# A nanobody against a bacterial DUF1801 protein

The starting design is a 119-residue nanobody that lies across a helical face and a neighbouring loop of its target, a bacterial DUF1801 domain-containing protein. All structures and binding changes here are computed, not measured.

Target sequence: MSDIKEKFSSVDDYIRSFPEDVQEILEQLRQIIKATVPEAEEVISYNMPTYKLNGQLVYFAGWKKHIALYAAGSAAKLYADELVPYLQDKGTLQFPLNQPMPFDLIRRIVLYRAQENLDTQSSKTV

Starting nanobody: QVQLVESGGGLVQAGGTLKLSCAASGSLASVIIVAWYRQAPGKQRELVASINYVGTPFYADSVKGRFTISKDNAENTLYLRMNSLKPEDTAVYYCKALRIINGRRVSYWGQGTQVTVSS

Predicted starting complex, target first:
Amino acid sequence: MSDIKEKFSSVDDYIRSFPEDVQEILEQLRQIIKATVPEAEEVISYNMPTYKLNGQLVYFAGWKKHIALYAAGSAAKLYADELVPYLQDKGTLQFPLNQPMPFDLIRRIVLYRAQENLDTQSSKTV
Amino acid sequence: QVQLVESGGGLVQAGGTLKLSCAASGSLASVIIVAWYRQAPGKQRELVASINYVGTPFYADSVKGRFTISKDNAENTLYLRMNSLKPEDTAVYYCKALRIINGRRVSYWGQGTQVTVSS
């Protein structure tokens, strides 16, 4: 059984574990998600910031050289040209920390995923 | 390059209001995040508020509801309006801009402006 020393209990603690300039970027990513989907539940899952709205919405992680966003599956179809620089295997998006952060694209992805989750629930309840 | 100069600090009574300004020598429109930090004597500096290039603000819990960050790209100026000031807000306030240049994150800092809140 392995013991992970940096187990996080809150998104605040998660973000604070990074260098100062990366904390700024992660906090802005967090605020984009919260502003776009104020109803989403914010938790730590898989030891990373996770957001739920009628199921999994998005979650993100900071890495040494990039930020990963896990949420791009359905949105990849609508934003394919813009996503190509960031798209990895299995639909993970990676945003290099040495490149300008595409906050507007991230906002649009989050919005699309939120509407997709809500539309799925609406069709079930009709 | 970006040079940042803060102004608007001073002495104010508790409950009062100040508006800090940060004039930039370069365009803030190309900066991905601009921010206000503060540092009280003997303390680590702390992020107070930030705003990204699409206009999304962040506020530390200690100032949320009392402080408002804004930027004016036409005037190349970042603002912090501070309402309901408390003695705990006493600090040197710093303006910061974060930019990506040649594949590197580069931070530009102002020299700071003193805010003193008396009880």

Numbering runs sequentially along each chain, without an antibody scheme. CDR1 rests on target Ile25, Phe103 and their neighbours, CDR2 surrounds target Gln28, and CDR3 spans from target Asp21 and Glu24 to the loop around target Pro100. In the framework, Tyr37 hydrogen-bonds to target Glu24 and Arg45 forms a salt bridge with target Glu20.

Each mutant is made from the working design, the best so far, and compared with it. Mutations always refer to the binder.

## CDR2 and CDR3 across the helices and loop

How does the Asn52Ser, Val54Ala, Ile100Ala mutant look for binding?

Prediction: Poor; binding deteriorates sharply. In CDR2, Asn52 hydrogen-bonds to target Gln28 and Val54 rests on target Asp104, while Ile100 in CDR3 covers target Gln99 and Pro100. The mutant has no reliable pose. All three replacements are smaller and may fall short of their partners.

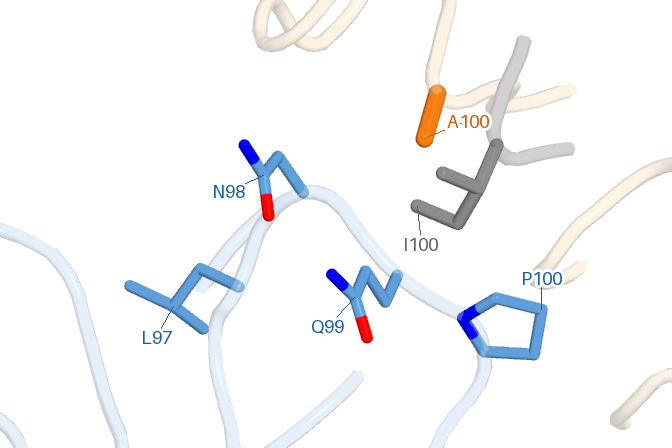
Ile100Ala beside target Leu97 to Pro100, with the old side chain gray, the new one orange and target residues blue. Dashes in these pictures mark polar contacts in a single prediction; only those that persist from model to model count as bonds in the text.

How would you rate Lys96Leu with Ile100Tyr?

Prediction: Very harmful, most likely. Lys96 in CDR3 forms a salt bridge with target Glu24, which leucine cannot make, and tyrosine brings a large ring to the target loop. Either could explain why no convincing complex emerges.

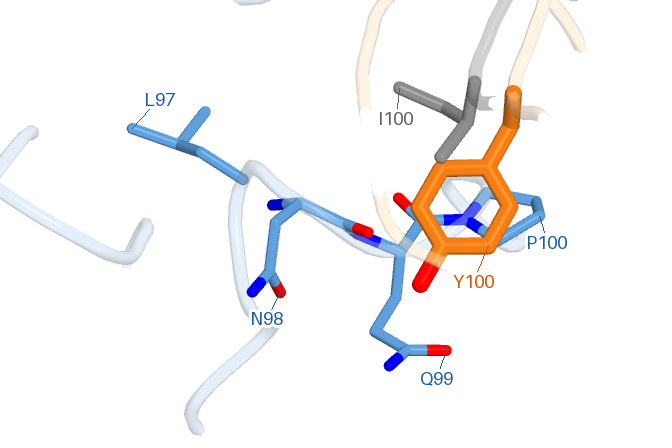
Ile100Tyr, laid onto the earlier pose, near target Leu97 to Pro100.

Does the Val54Ala, Phe58Arg, Lys96Ile mutant bind more tightly than the working design?

Prediction: No, far less tightly. Phe58 in CDR2 lies against target Glu27 and Gln31. Arginine could in principle pair with that glutamate, but it gives up the flat ring, while position 54 shrinks and position 96 loses its charge. The mutant's placement is uncertain.

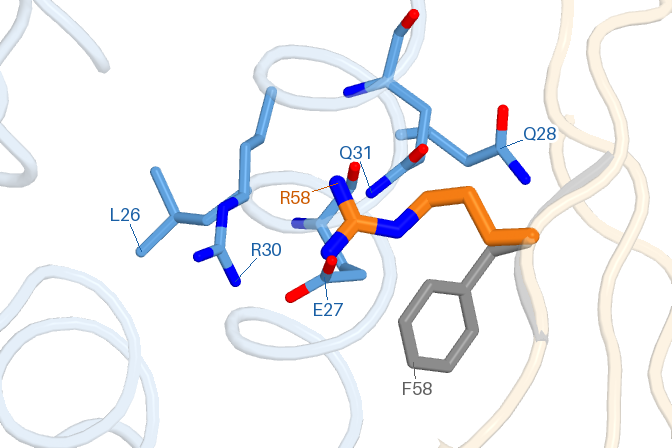
Phe58Arg, laid onto the earlier pose, near target Glu27, Arg30 and Gln31.

## CDR1 and the flanking loops

Say we engineer in Ile33Val, Ala35Asn and Asn52Gln. Gain, loss or no real change?

Prediction: A large loss. Ile33 in CDR1 nestles among target Glu24, Ile25, Gln28 and Phe103, and Ala35 just grazes target Glu24. No dependable pose remains. Valine may underfill the first site, asparagine may crowd the second, and the longer glutamine may misplace the amide that bonds to target Gln28.

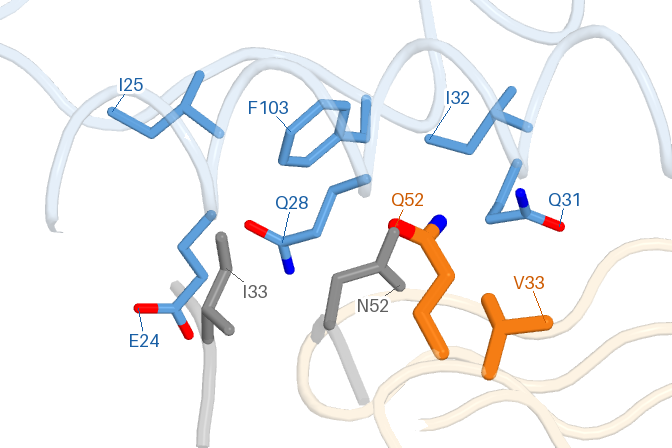
Asn52Gln and Ile33Val near target Ile25, Gln28 and Phe103.

Is the Ile33His, Leu98Asn, Ile100Trp mutant likely to gain or lose affinity?

Prediction: Likely to lose a great deal. Ile33 and CDR3's Leu98 both touch target Ile25, and Leu98 also meets target Asp21. Polar replacements probably cover that isoleucine poorly, and tryptophan may be too bulky for the target loop, though there is no trustworthy pose to check.

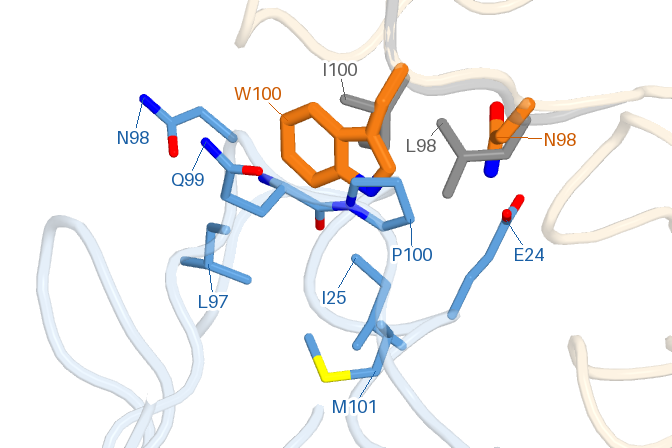
Ile100Trp and Leu98Asn, laid onto the earlier pose, near target Ile25 and Leu97 to Met101.

How do Ile32Ser, Thr56Gly and Gly103Ser look together?

Prediction: Poor; binding falls steeply, and the nanobody sits differently. Ile32 loses its contact with target Pro100, and position 103 no longer brushes target Asn98. Thr56, in CDR2, bonds through its backbone to target Gln28 and leans on target Gln31 and Ile32; the glycine only skims target Leu87, Gln88 and Gln94. Losing two packing side chains may unseat the binder.

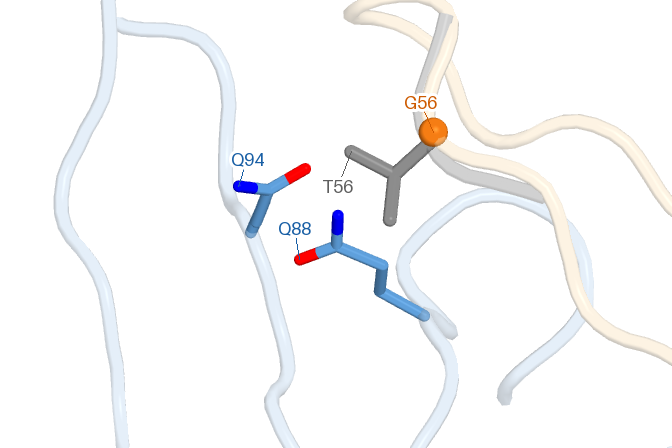
Thr56Gly near target Gln88 and Gln94, with the old binder laid onto the new pose.

## Around target Asp21 and Phe103

How would you rate Leu98Phe with Gly103Asp?

Prediction: Strongly harmful, most likely. The mutant finds no well-defined position. A rigid ring may not fit where leucine meets target Asp21 and Ile25, and aspartate adds charge and restricts the CDR3 backbone near target Asn98.

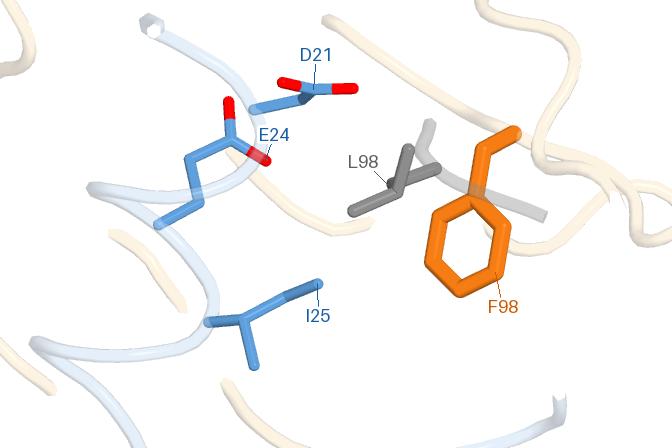
Leu98Phe, laid onto the earlier pose, near target Asp21, Glu24 and Ile25.

Does the Leu28Ile, Tyr53Asn, Ser107Asn mutant bind more tightly than the working design?

Prediction: Yes, more tightly. Ser107 in CDR3 has no steady contact, whereas asparagine reaches target Asp21 and hydrogen-bonds to it, a plausible source of the gain. Tyr53Asn gives up hydrogen bonds to the backbone of target Met101 and Phe103 and most of its packing on Phe103, so its contacts do not explain the improvement. Position 28 makes no lasting contact either way. All three mutations enter the working design.

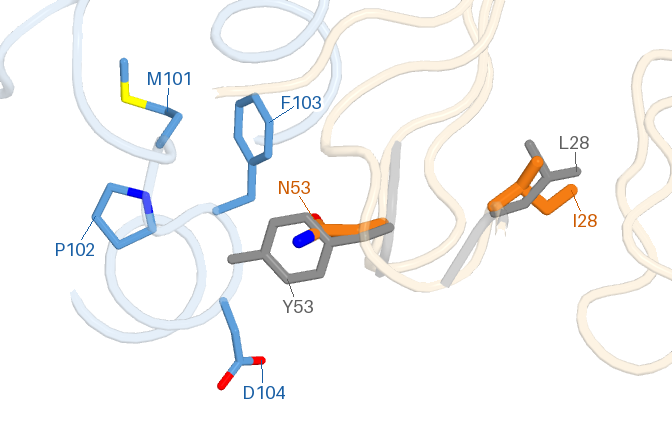
Tyr53Asn and Leu28Ile, with target Met101 to Asp104.

Say we introduce Asn52Ser, Gly103Met and Arg105Ser. Gain, loss or no real change?

Prediction: A heavy loss. Arg105 in CDR3 forms a salt bridge with target Asp21 and lies along target Leu97. Serine lacks the charge and reach for that, and may also be too short at position 52. Methionine adds bulk near target Asn98. No clear pose results.

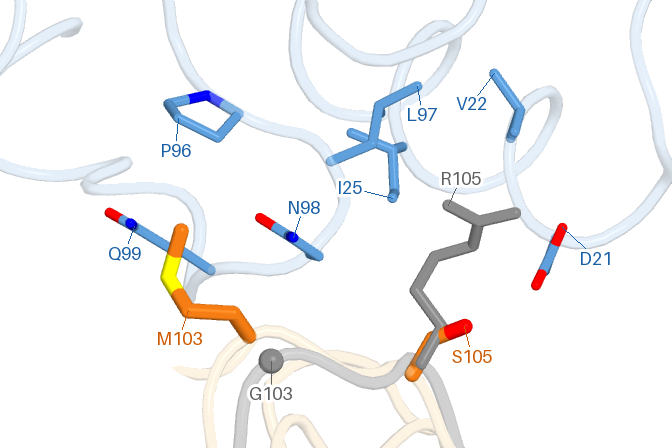
Arg105Ser and Gly103Met, laid onto the earlier pose, near target Asp21, Leu97 and Asn98.

Is Ile32Leu with Ile100Val likely to gain or lose affinity?

Prediction: Likely to gain. Ile32 rests only on target Pro100, while leucine also reaches target Ile25, Met101 and Phe103. Val100 keeps the isoleucine's contacts, which now span target Asn98 to Pro100. Wider hydrophobic coverage is the likeliest explanation, although neither mutation is tested alone. Both are carried forward.

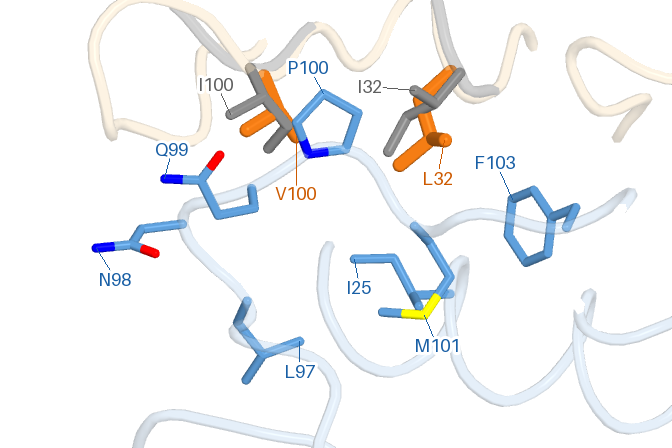
Ile100Val and Ile32Leu near target Ile25, Pro100, Met101 and Phe103.

## Target Gln28 and its surroundings

How does the Asn52Trp, Asn53Tyr, Phe58Asn mutant look?

Prediction: Poor; binding is much weaker, with no credible pose. Tryptophan probably crowds the space where Asn52 meets target Gln28 and Phe103, and Phe58Asn removes the ring from target Glu27 and Gln31. Restoring the original Tyr53, next to target Phe103, does not make up for them.

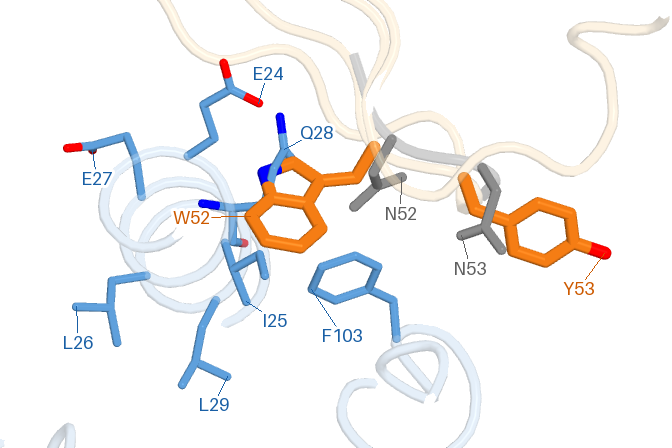
Asn52Trp and Asn53Tyr, laid onto the earlier pose, near target Gln28 and Phe103.

How would you rate Ser50Leu, Ile51Lys and Arg105Lys together?

Prediction: Very harmful, most likely. Leucine cannot replace the hydrogen bond from Ser50 to target Gln28. Ile51 hardly meets the target, and lysine there might disturb the nanobody's own packing. Lys105 keeps a charge for target Asp21 but lacks arginine's broad, flat tip. The binding position is unresolved, as is each mutation's share.

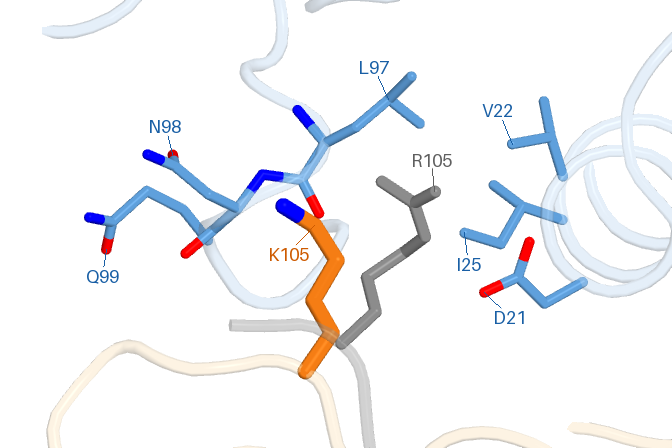
Arg105Lys, laid onto the earlier pose, near target Asp21 and Leu97.

Does the Ile51Arg, Leu98Val, Arg105Pro mutant bind more tightly than the working design?

Prediction: No, much less tightly. Proline cannot form the salt bridge to target Asp21, valine has less reach toward target Ile25, and position 51 again receives a charge. Any of these might account for the lack of a settled pose.

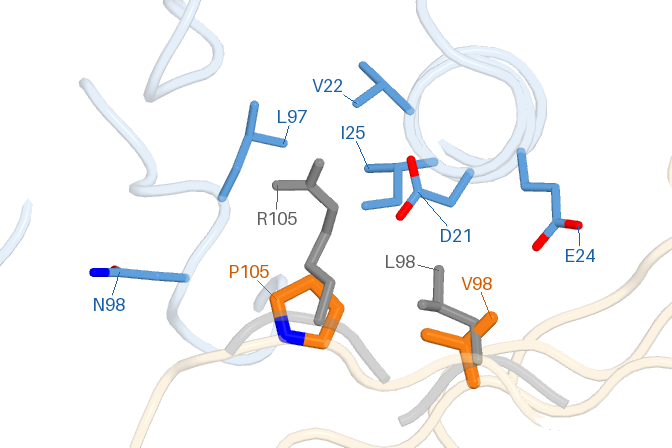
Arg105Pro and Leu98Val, laid onto the earlier pose, near target Asp21, Ile25 and Leu97.

Say we make Val34Met, Val54Ile and Pro57Thr. Gain, loss or no real change?

Prediction: Gain. In the working design, Val54 only grazes target Phe103 and Asp104; isoleucine, one carbon larger, packs against both, which may explain the result. Position 34 in CDR1 still has no steady contact, and position 57 still just brushes target Gln28 and Gln31, though either could act indirectly. All three join the working design.

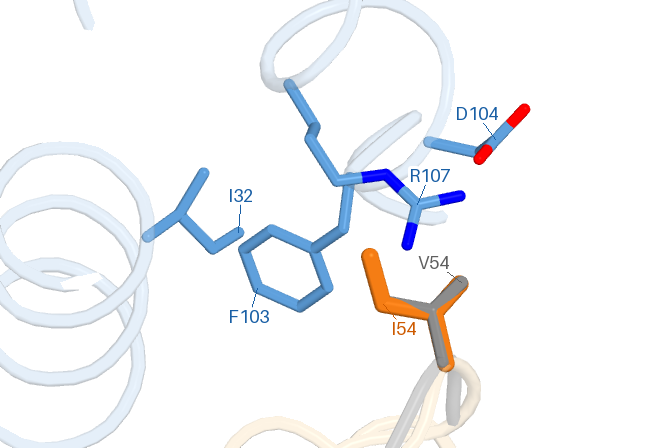
Val54Ile near target Ile32, Phe103, Asp104 and Arg107.

Is Asn52Phe with Arg105Thr likely to gain or lose affinity?

Prediction: Likely to lose a lot. Phenylalanine cannot hydrogen-bond to target Gln28, and threonine has no charge for target Asp21. Losing both polar links may be why the mutant cannot be placed reliably.

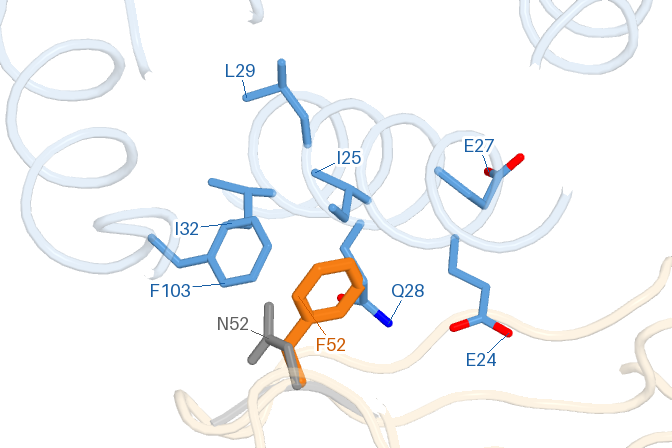
Asn52Phe, laid onto the earlier pose, near target Ile25, Gln28 and Phe103.

How do Asn52Leu, Ile54Tyr and Lys96His look together?

Prediction: Poor; binding drops markedly and the pose is uncertain. Leucine is close to asparagine in size but offers target Gln28 no hydrogen bond. Tyrosine may overfill the site by target Phe103 and Asp104, and histidine, shorter and mostly neutral, is probably a weak partner for target Glu24.

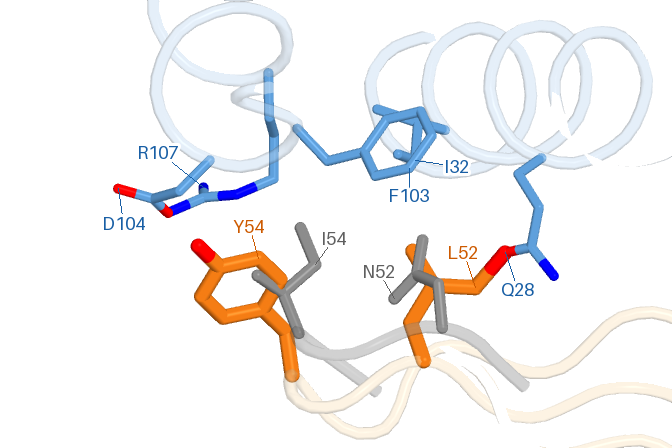
Asn52Leu and Ile54Tyr near target Gln28, Phe103 and Asp104.

## What this target wants

The best design carries Leu28Ile, Ile32Leu, Val34Met, Tyr53Asn, Val54Ile, Pro57Thr, Ile100Val and Ser107Asn. It is predicted to bind far better than the start, with a confidently modelled interface.

Final nanobody: QVQLVESGGGLVQAGGTLKLSCAASGSIASVLIMAWYRQAPGKQRELVASINNIGTTFYADSVKGRFTISKDNAENTLYLRMNSLKPEDTAVYYCKALRVINGRRVNYWGQGTQVTVSS

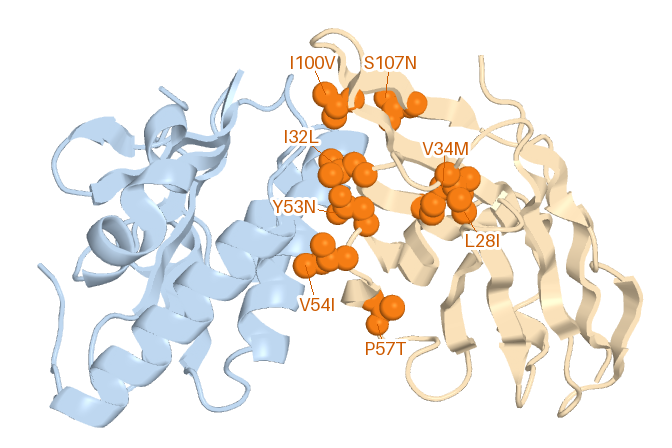
The final complex, with the target pale blue, the binder pale orange and side chains that differ from the start as orange spheres.

Because mutations always come in groups, the preference at any one position is an inference. The predictions favor medium-sized aliphatic side chains over the target's Ile25, Met101 and Phe103 patch, supplied by binder Leu32, Ile33, Ile54 and Leu98. Binder valine or isoleucine at position 100 suits the target loop, and binder Phe58 covers target Glu27 and Gln31.

They also favor compact hydrogen-bonding partners for target Gln28: binder Ser50, Asn52 and the backbone of Thr56. The acidic stretch of the target is matched by binder Arg45 at Glu20, Lys96 and Tyr37 at Glu24, and Arg105 and Asn107 at Asp21.

The predictions disfavor replacing binder Asn52, Lys96, Leu98 or Arg105, since every mutant that does so fares far worse. The same holds for mutants with alanine or an aromatic ring at binder position 54 or 100, or a positive charge at 51. The modelled gains keep the central polar contacts and adjust the fit around them.